# Mutating a minibinder against an ancillary SecYEG translocon subunit

The target was an ancillary subunit of the SecYEG translocon from Candidatus Ichthyocystis hellenicum, and the sequence used may cover only one domain of it. Its site was a mostly helical surface with some loops, where aromatic and aliphatic side chains lay among polar ones.

Target sequence: MNLYSQEEQEQIEVLRDLFRKYLPMMLTLLLVAVVGFSGHSFWSWYRNKENAQALSYYSLFQVGINAEDFGKSQQALRHLQLNFPLSPYSYLASLAFSAFAVKEKKTDDALSVLTWMIDKGDQPWATLAIVRAVPIAIDARKYDMAKEFLSSPSLTSFKPIILMEQGDLEIVQGRYADAISLYRSASEIMSERAQLDNKSWGVHDSELQKNFKSLIDERIRCAEVLS

The starting design was a 93-residue minibinder: MSDIKSLIKFIVDFLGEKVESEDNEEAKEKFKELKKLYDDVKDDPEPDEDAVEKVINAMLDVAAEFADDNEFFQTVMFLVALLKFMADDYYNS

In silico complex, binder last:
């Protein structure tokens, strides 16, 4: 019998003792991982199935839009909203329908669809719906509705446009000093962002930020004239 | 228009990175069509609304191939929604 054989047997026995000691914990961790992975896989599959099914209804919606058929478009949208409320197809169709409804001078239908998006609160979509709904409500002279939209939760990254729209609401109500204060707050945030120049969701942003700040500054000049 | 073209380029690049990282032959074919339509818009100093809408529809076709990746799909669909918003504003003002 050689020393390597005895040493190998002793090392195997130590490893076996360690394995037996930790085996129940290792099996427990494996079971937790399997259950967690199965739950994640089911949730991922469920979300993916919803998106794929929503595509066919979105195609029907597009047929209605392309035919300029308000009733058919609205019916297809209702199916998307009821059956696929978390799908991007439902949100994209809602936004497209709101634009179509405005063209058809059906402002209440446009605001109803955008209100559905805002009440869902699914970000970033709810913020985009606020941004879209406020000018429509102001043009319809529904100032209380515009105020309610602007009070809804929104993403901080959209704060400058929310402030600008708050200012626009103050303008149409004759509150020019309040509007100027809101516009200046928006312009200041845009100036701070130009200095920090972070990667946001990948839009090349220096020219966009400059153009948007210019629009805010023009609003300030116009409000000062009115005041 | 410069803002619209910048966003179009970003979305095309974003989709291109996804198509390159995945083994999806249908997505590659749809991306080829998107690139063709993008080149027409890129080279036109003042594209009409129909040309931009064709690019948007091609983007949606590519994005649909990645609907199984909900985070990516949510992101690209939101970017397309922003593009439609900017295009609607530009062509209807």
């Amino acid at each position: 019998m050689n020393l390597y054989s005895q040493e190998e047997q002793e090392q195997i026995e130590v490893l076996r003792d360690l394995f037996r000691k930790y085996l129940p914990m290792m099996l427990t961790l494996l079971l937790v991982a399997v259950v967690g992975f199965s739950g994640h896989s089911f949730w991922s599959w469920y979300r993916n199935k919803e998106n794929a099914q929503a595509l066919s209804y979105y195609s029907l919606f597009q047929v209605g839009i392309n035919a300029e058929d308000f009733g058919k478009s609205q019916q297809a949208l209702r199916h998307l909203q009821l059956n696929f409320p978390l799908s991007p197809y439902s949100y994209l169709a809602s936004l497209a329908f709101s634009a179509f409804a405005v063209k058809e001078k059906k402002t209440d239908d446009a605001l109803s669809v955008l209100t559905w998006m805002i009440d869902k609160g699914d970000q970033p979509w709810a913020t985009l719906a606020i941004v879209r709904a406020v000018p429509i409500a102001i043009d319809a002279r529904k100032y209380d509705m515009a105020k309610e939209f602007l009070s809804s939760p929104s993403l901080t990254s959209f704060k400058p446009i929310i402030l600008m729209e708050q200012g626009d609401l103050e303008i149409v109500q004759g509150r020019y000093a309040d509007a100027i204060s809101l516009y200046r707050s928006a312009s200041e945030i845009m100036s701070e962002r130009a200095q920090l120049d972070n990667k946001s969701w990948g839009v090349h942003d220096s020219e966009l930020q400059k153009n948007f700040k210019s629009l805010i500054d023009e609003r300030i000049r116009c409000a000062e004239v009115l005041s | 228009m410069s803002d619209i073209k910048s966003l179009i380029k970003f979305i095309v690049d974003f989709l291109g990175e996804k198509v390159e990282s995945e083994d999806n032959e249908e997505a590659k074919e749809k991306f080829k069509e998107l690139k063709k339509l993008y080149d027409d818009v890129k080279d036109d100093p003042e594209p009409d609304e129909d040309a931009v809408e064709k690019v948007i529809n091609a983007m949606l076709d590519v994005a649909a191939e990645f609907a199984d990746d909900n985070e990516f799909f949510q992101t690209v669909m939101f970017l397309v929604a922003l593009l439609k918003f900017m295009a609607d504003d530009y062509y209807n003002s």

Every structure and binding outcome described here was computed rather than measured.

The binder initially made most of its contacts through helix 4, which ran across the target's Pro88, Tyr89, Trp125, Leu128 and Arg132. Binder helix 1 met the target between Trp201 and Asn211, while helix 3 lay against target Tyr58 and Leu92. Each trial mutated the running best and was compared with it, beginning with this design.

## Trial 1: Asp3 to Ser, Phe78 to His

All told, the variant with Asp3 to Ser and Phe78 to His was predicted to bind the target far more weakly. In binder helix 1, Asp3 had touched target Leu208 and hydrogen-bonded to Asn211. In helix 4, Phe78 had rested against target Pro124, Trp125, Leu128 and Phe158. A polar histidine may have suited that greasy patch poorly, but no reliable pose emerged to check this against. Both mutations were dropped.

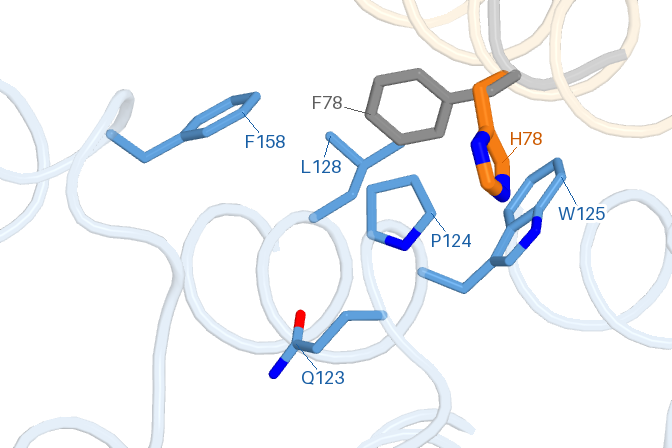
Binder Phe78 to His near target Pro124, Trp125, Leu128 and Phe158, with the old side chain gray, the new one orange and target residues blue. Throughout, dashed lines are the polar contacts of just the one model drawn; some don't hold up in repeat predictions, and the text doesn't count them.

## Trial 2: Ala64 to Pro, Phe73 to Val, Phe78 to Leu, Ala81 to Gly

Ala64 to Pro, Phe73 to Val, Phe78 to Leu and Ala81 to Gly together sharply weakened predicted binding. The model could not place this variant with confidence. Binder Phe73 had covered target Asn51, Pro88 and Tyr89, while Phe78 and Ala81 had both met target Trp125. Ala64 had only grazed the target, but proline lacks a backbone NH and may have distorted helix 3. The starting design stayed.

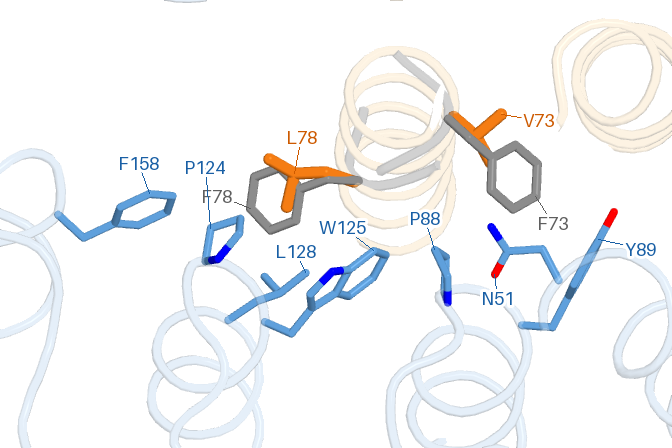
Binder Phe78 to Leu and Phe73 to Val, with target Pro88, Tyr89, Trp125 and Leu128.

## Trial 3: Met77 to Thr, Leu82 to Phe

As for Met77 to Thr with Leu82 to Phe, the binder ended up binding much worse in the prediction. Both positions were in helix 4, where Met77 had reached target Pro88, Tyr89 and Trp125, and Leu82 had touched target Leu128. One side chain shrank as the other grew, and without a dependable pose their effects could not be separated. The pair was discarded.

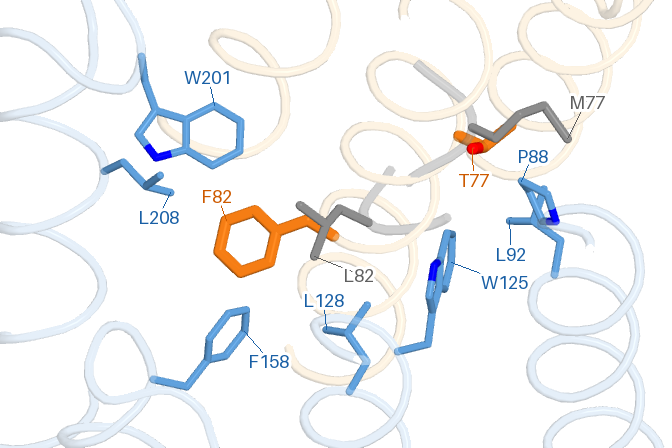
Binder Met77 to Thr and Leu82 to Phe, with target Pro88, Trp125, Leu128 and Phe158.

## Trial 4: Asp3 to Asn, Phe10 to Met, Met77 to Tyr, Leu82 to Val

All told, the variant combining Asp3 to Asn, Phe10 to Met, Met77 to Tyr and Leu82 to Val was expected to bind far more weakly. Its placement was uncertain. Helix 1 lost the charge at position 3 and the Phe10 ring that had lain against target Trp201 and Gly202. In helix 4, tyrosine may have crowded target Pro88 and Tyr89, or valine may have fallen short of target Leu128. None was kept.

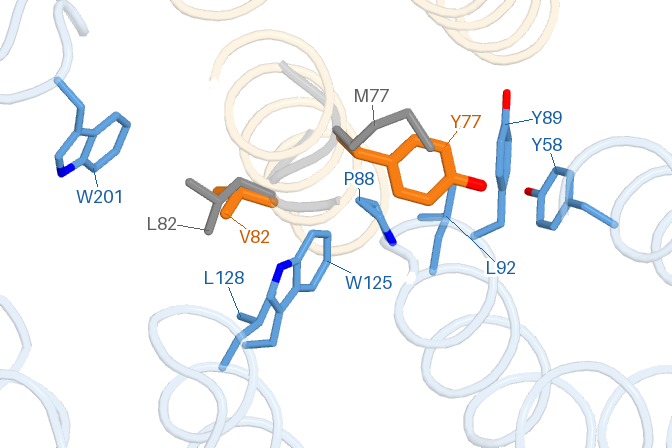
Binder Met77 to Tyr and Leu82 to Val, with target Pro88, Tyr89, Trp125 and Leu128.

## Trial 5: Asn70 to Leu, Lys84 to Arg

Asn70 to Leu with Lys84 to Arg greatly weakened modelled binding. Binder Asn70, early in helix 4, had hydrogen-bonded to target Asn51, which a leucine side chain cannot do. Lys84 had leaned on target Leu92, and arginine kept a positive charge beside that hydrophobic residue while adding bulk. No trustworthy pose showed which mattered, and both were dropped.

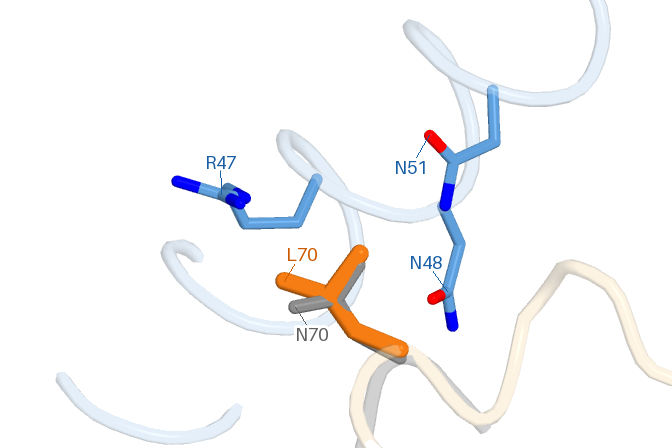
Binder Asn70 to Leu, with target Arg47, Asn48 and Asn51.

## Trial 6: Ala58 to Gly, Ala67 to Gln

As for Ala58 to Gly with Ala67 to Gln, the binder ended up with far worse predicted binding. The complex was not confidently resolved. Binder Ala58 had made no consistent target contact, though glycine could have loosened helix 3. Ala67, in the following loop, had sat against target Asn51 and hydrogen-bonded to it through the backbone, perhaps leaving little room for glutamine. The starting design remained the running best.

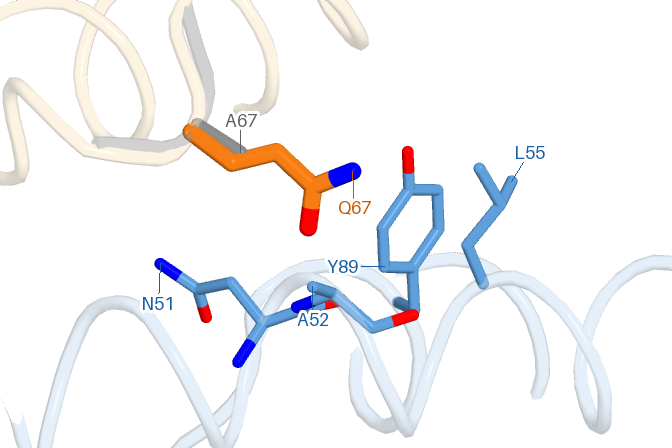
Binder Ala67 to Gln, with target Asn51, Ala52, Leu55 and Tyr89.

## Trial 7: Asp3 to Leu, Asn70 to Pro, Met77 to Ser, Ala81 to Gly

All told, the variant with Asp3 to Leu, Asn70 to Pro, Met77 to Ser and Ala81 to Gly was computed to bind much more weakly. It removed the binder side chains that had hydrogen-bonded to target Asn211 and Asn51, and shortened those at 77 and 81 facing target Trp125. With no credible pose, the loss could not be assigned to any one mutation. The set was discarded.

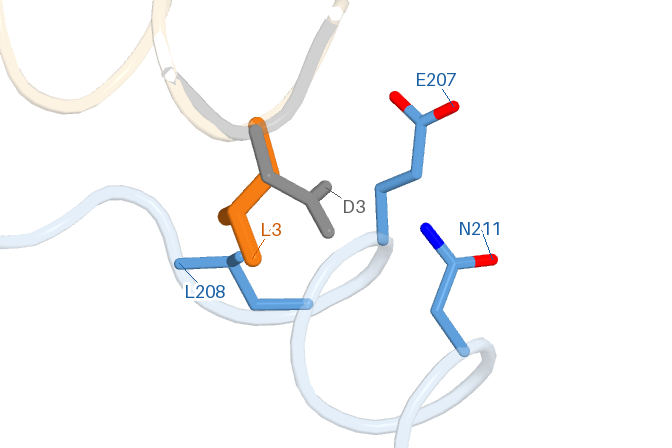
Binder Asp3 to Leu, with target Glu207, Leu208 and Asn211.

## Trial 8: Asp3 to Leu, Leu82 to Phe, Lys84 to Met, Phe85 to Ile

Asp3 to Leu, Leu82 to Phe, Lys84 to Met and Phe85 to Ile together strengthened predicted binding. The pose shifted, and binder Leu3 lay against target Asn211 and Phe212, giving up the aspartate's hydrogen bond and its Leu208 contact. Binder Phe82 kept target Leu128 and extended to Phe158 and Ile161. Met84 added target Ala96 to the existing Leu92 contact, while Ile85 traded target Val131 for Leu95 and held on to Leu128 and Arg132.

A better match of hydrophobic surfaces was the likely explanation, although no mutation was isolated. Leu3 and Phe82 had each appeared in a much weaker variant, so the accompanying mutations evidently mattered. All four were carried forward in the new running best.

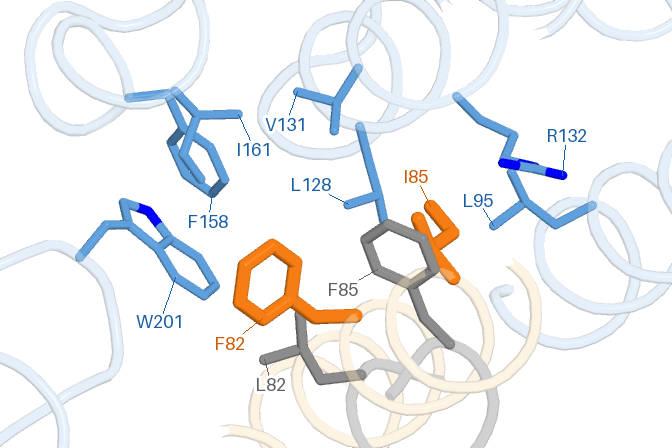
Binder Phe85 to Ile and Leu82 to Phe, with target Leu95, Leu128, Arg132, Phe158 and Ile161.

## Trial 9: Phe78 to Ala, Ala81 to Gly

As for Phe78 to Ala with Ala81 to Gly, the binder ended up binding better in the model. Binder Ala78 still met target Pro124 and Trp125 but no longer reached Leu128 or Phe158. Where Ala81 had rested on target Trp125, Gly81 only brushed it, along with Leu92, Leu95 and Leu128. Elsewhere, binder Asn70 gained contact with target Arg47, and Met84 lost target Leu92.

The contacts alone did not explain the gain. Possibly Phe82, already covering target Leu128 and Phe158, had made the ring at 78 dispensable, and smaller residues let helix 4 settle more comfortably. This variant became the running best.

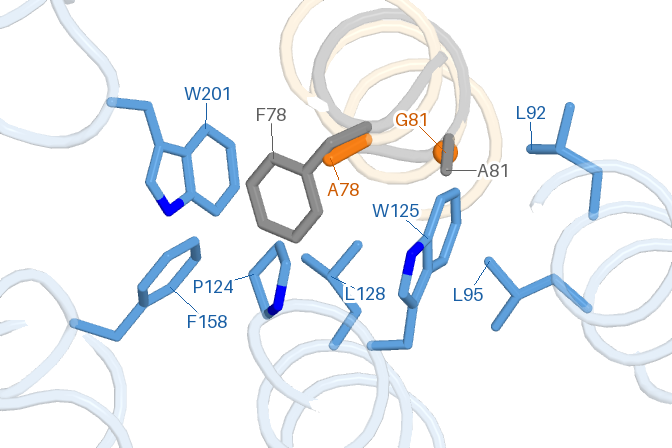
Binder Phe78 to Ala and Ala81 to Gly, with target Pro124, Trp125, Leu128 and Phe158.

## Trial 10: Ser6 to Asp, Glu49 to Lys, Ala78 to Val, Phe82 to Val

All told, the variant with Ser6 to Asp, Glu49 to Lys, Ala78 to Val and Phe82 to Val was predicted to bind far more weakly. No convincing complex was found. Binder Ser6 had touched target Leu208 and hydrogen-bonded to Asn211. Glu49, in helix 3, had formed a salt bridge with target Lys103, so the charge reversal probably introduced repulsion. The valines added bulk beside target Trp125 and removed the ring that had reached target Ile161. None was kept.

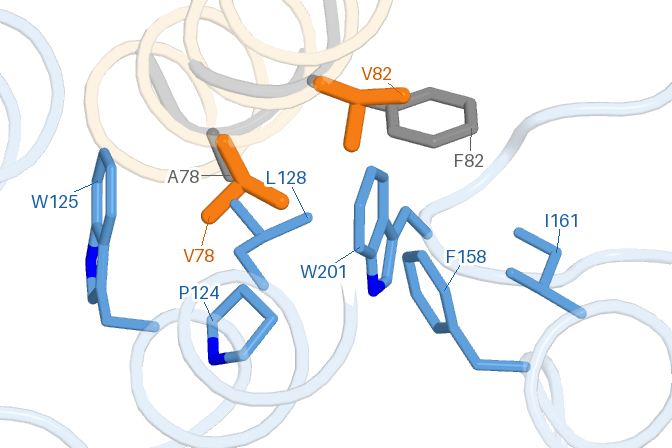
Binder Phe82 to Val and Ala78 to Val, with target Trp125, Leu128, Phe158 and Ile161.

## Trial 11: Ala78 to Phe, Gly81 to Phe, Phe82 to Gln, Met84 to Asp

Ala78 to Phe, Gly81 to Phe, Phe82 to Gln and Met84 to Asp together severely weakened computed binding. The pose was unreliable, so any explanation was tentative. Large rings at binder 78 and 81 may have crowded target Trp125. Meanwhile, polar groups replaced the hydrophobic side chains at 82 and 84, which had faced the target's Leu128 patch and Ala96, respectively. The running best was unchanged.

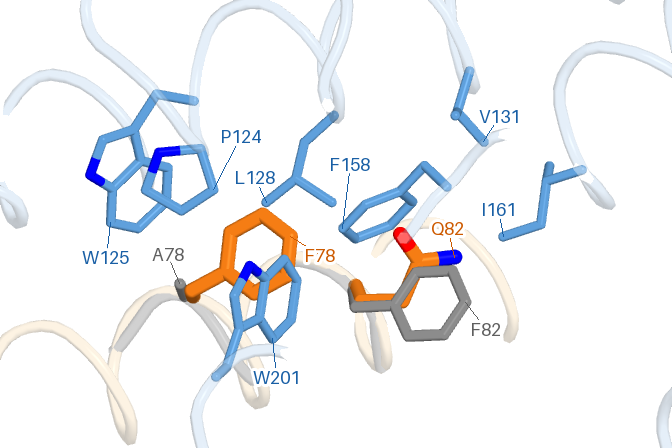
Binder Ala78 to Phe and Phe82 to Gln, with target Trp125, Leu128, Phe158 and Ile161.

## Trial 12: Asn70 to His, Met77 to Thr

As for Asn70 to His with Met77 to Thr, the binder ended up binding about as well as before in the prediction. Binder His70 hydrogen-bonded to target Arg47, which asparagine had simply touched. Thr77 lost target Tyr89 but kept Pro88, Leu92 and Trp125. Binder Met84 picked up target Leu95, while Gln74 slipped off target Pro88. These changes may have offset one another, and the pair was not adopted.

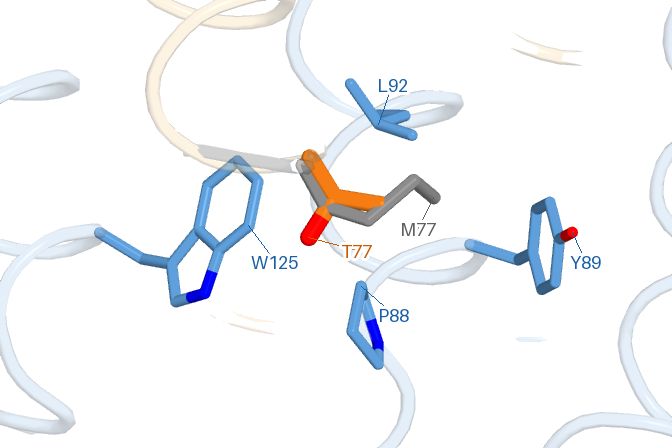
Binder Met77 to Thr, with target Pro88, Tyr89, Leu92 and Trp125.

## Trial 13: Asp68 to Glu, Phe82 to Ile

All told, the variant with Asp68 to Glu and Phe82 to Ile was expected to bind more weakly. In the binder loop, Glu68 still touched target Asn48 but lacked the backbone hydrogen bond Asp68 had made to it. Binder Ile82 kept target Leu128 and Phe158 yet lost Ile161, suggesting that it was too short to fill the patch. Either loss could have contributed, and both mutations were dropped.

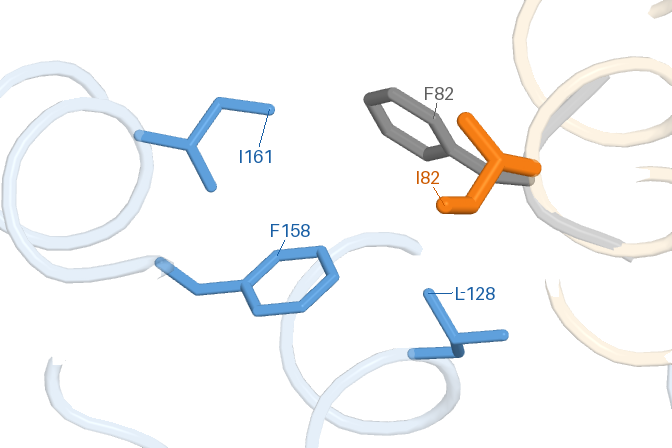
Binder Phe82 to Ile, with target Leu128, Phe158 and Ile161.

## Trial 14: Leu7 to Ile, Phe82 to Asp

Leu7 to Ile with Phe82 to Asp greatly weakened predicted binding. In a shifted pose, binder Ile7 touched target Leu208 as leucine had, whereas Asp82 retained only target Leu128, losing Phe158 and Ile161. Aspartate was the likelier cause, since a short, charged side chain covers little hydrophobic surface and is costly to remove from water. Neither mutation was kept.

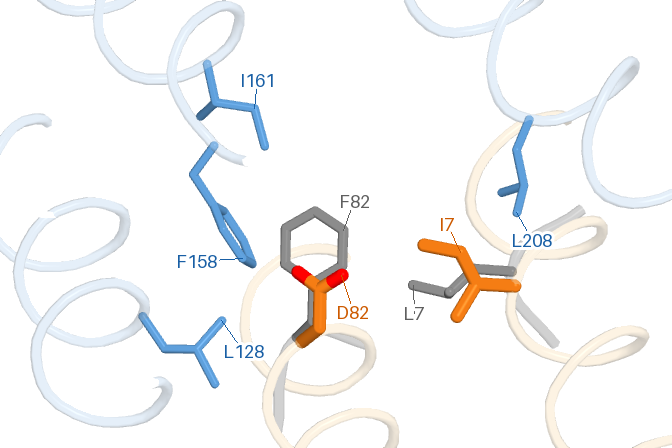
Binder Phe82 to Asp and Leu7 to Ile, with target Leu128, Phe158, Ile161 and Leu208.

## Trial 15: Ser2 to Asn, Ala64 to Tyr, Phe73 to Lys, Met84 to Phe

As for Ser2 to Asn, Ala64 to Tyr, Phe73 to Lys and Met84 to Phe, the binder ended up with much worse modelled binding. It could not be positioned reliably. Binder Ser2 had hydrogen-bonded to target Asn211 through its backbone, which asparagine could in principle preserve. More suspect were the charge replacing Phe73 against target Pro88 and Tyr89, and the new rings at binder 64 and 84, near target Tyr89 and Ala96. The set was discarded.

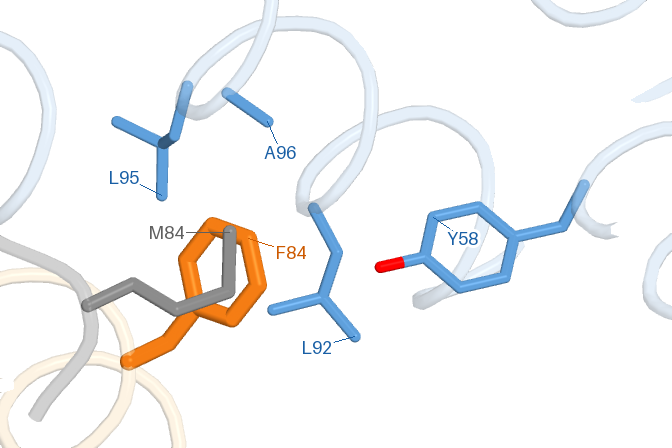
Binder Met84 to Phe, with target Tyr58, Leu92, Leu95 and Ala96.

## Trial 16: Met77 to Ser, Leu79 to Met

All told, the variant with Met77 to Ser and Leu79 to Met was predicted to bind about the same. Binder Ser77 kept target Pro88 and Trp125 but lost Tyr89 and Leu92, and Met79 did not maintain leucine's contact with target Trp201. Binder Phe73 regained target Asn51 and Met84 regained target Leu92, perhaps compensating. The running best stayed.

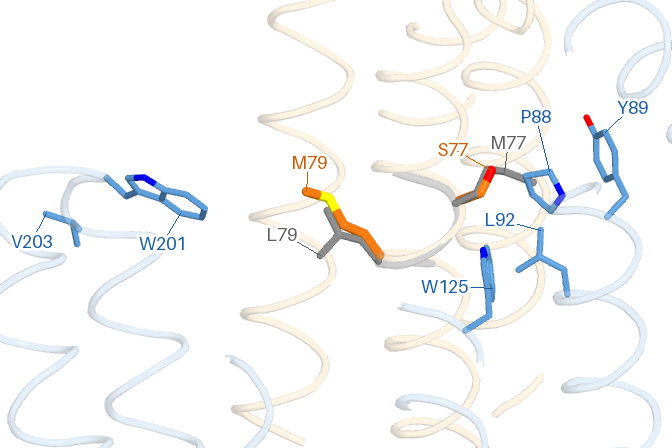
Binder Met77 to Ser and Leu79 to Met, with target Pro88, Tyr89, Leu92, Trp125 and Trp201.

## The final design and what the target wanted

The overall best came from trial 9, carrying Asp3 to Leu, Phe78 to Ala, Ala81 to Gly, Leu82 to Phe, Lys84 to Met and Phe85 to Ile. It was predicted to bind far better than the start, with a confidently modelled interface.

Final sequence: MSLIKSLIKFIVDFLGEKVESEDNEEAKEKFKELKKLYDDVKDDPEPDEDAVEKVINAMLDVAAEFADDNEFFQTVMALVGFLMIMADDYYNS

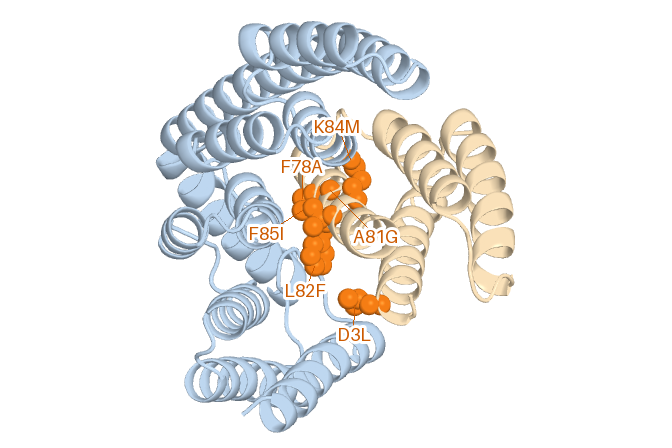
The whole final complex, with the target pale blue, the binder pale orange and side chains that differ from the start as orange spheres.

The predictions favored a hydrophobic face on binder helix 4. The best-supported choice was phenylalanine at 82, spanning target Leu128, Phe158 and Ile161, since every variant that replaced it fared worse. Alongside it, they favored small residues at binder 78 and 81 near target Trp125, and nonpolar Met84 and Ile85 near target Ala96 and Leu95. These preferences all came from combined mutations. Binder Phe73 covered target Pro88 and Tyr89, while position 77 tolerated threonine or serine in the improved design.

Around that core, the favored design placed binder Leu3 against target Phe212 and Leu7 against target Leu208. It hydrogen-bonded from binder Ser6 to target Asn211 and from the backbone of binder Asp68 to target Asn48. Salt bridges linked binder Glu49 to target Lys103 and binder Asp88 to target Arg132.

With the caveat that no mutation was tested alone, the predictions argued against shorter or polar residues at binder 82, renewed bulk at 78 and 81, charges at 73 and 84, and a positive residue facing target Lys103.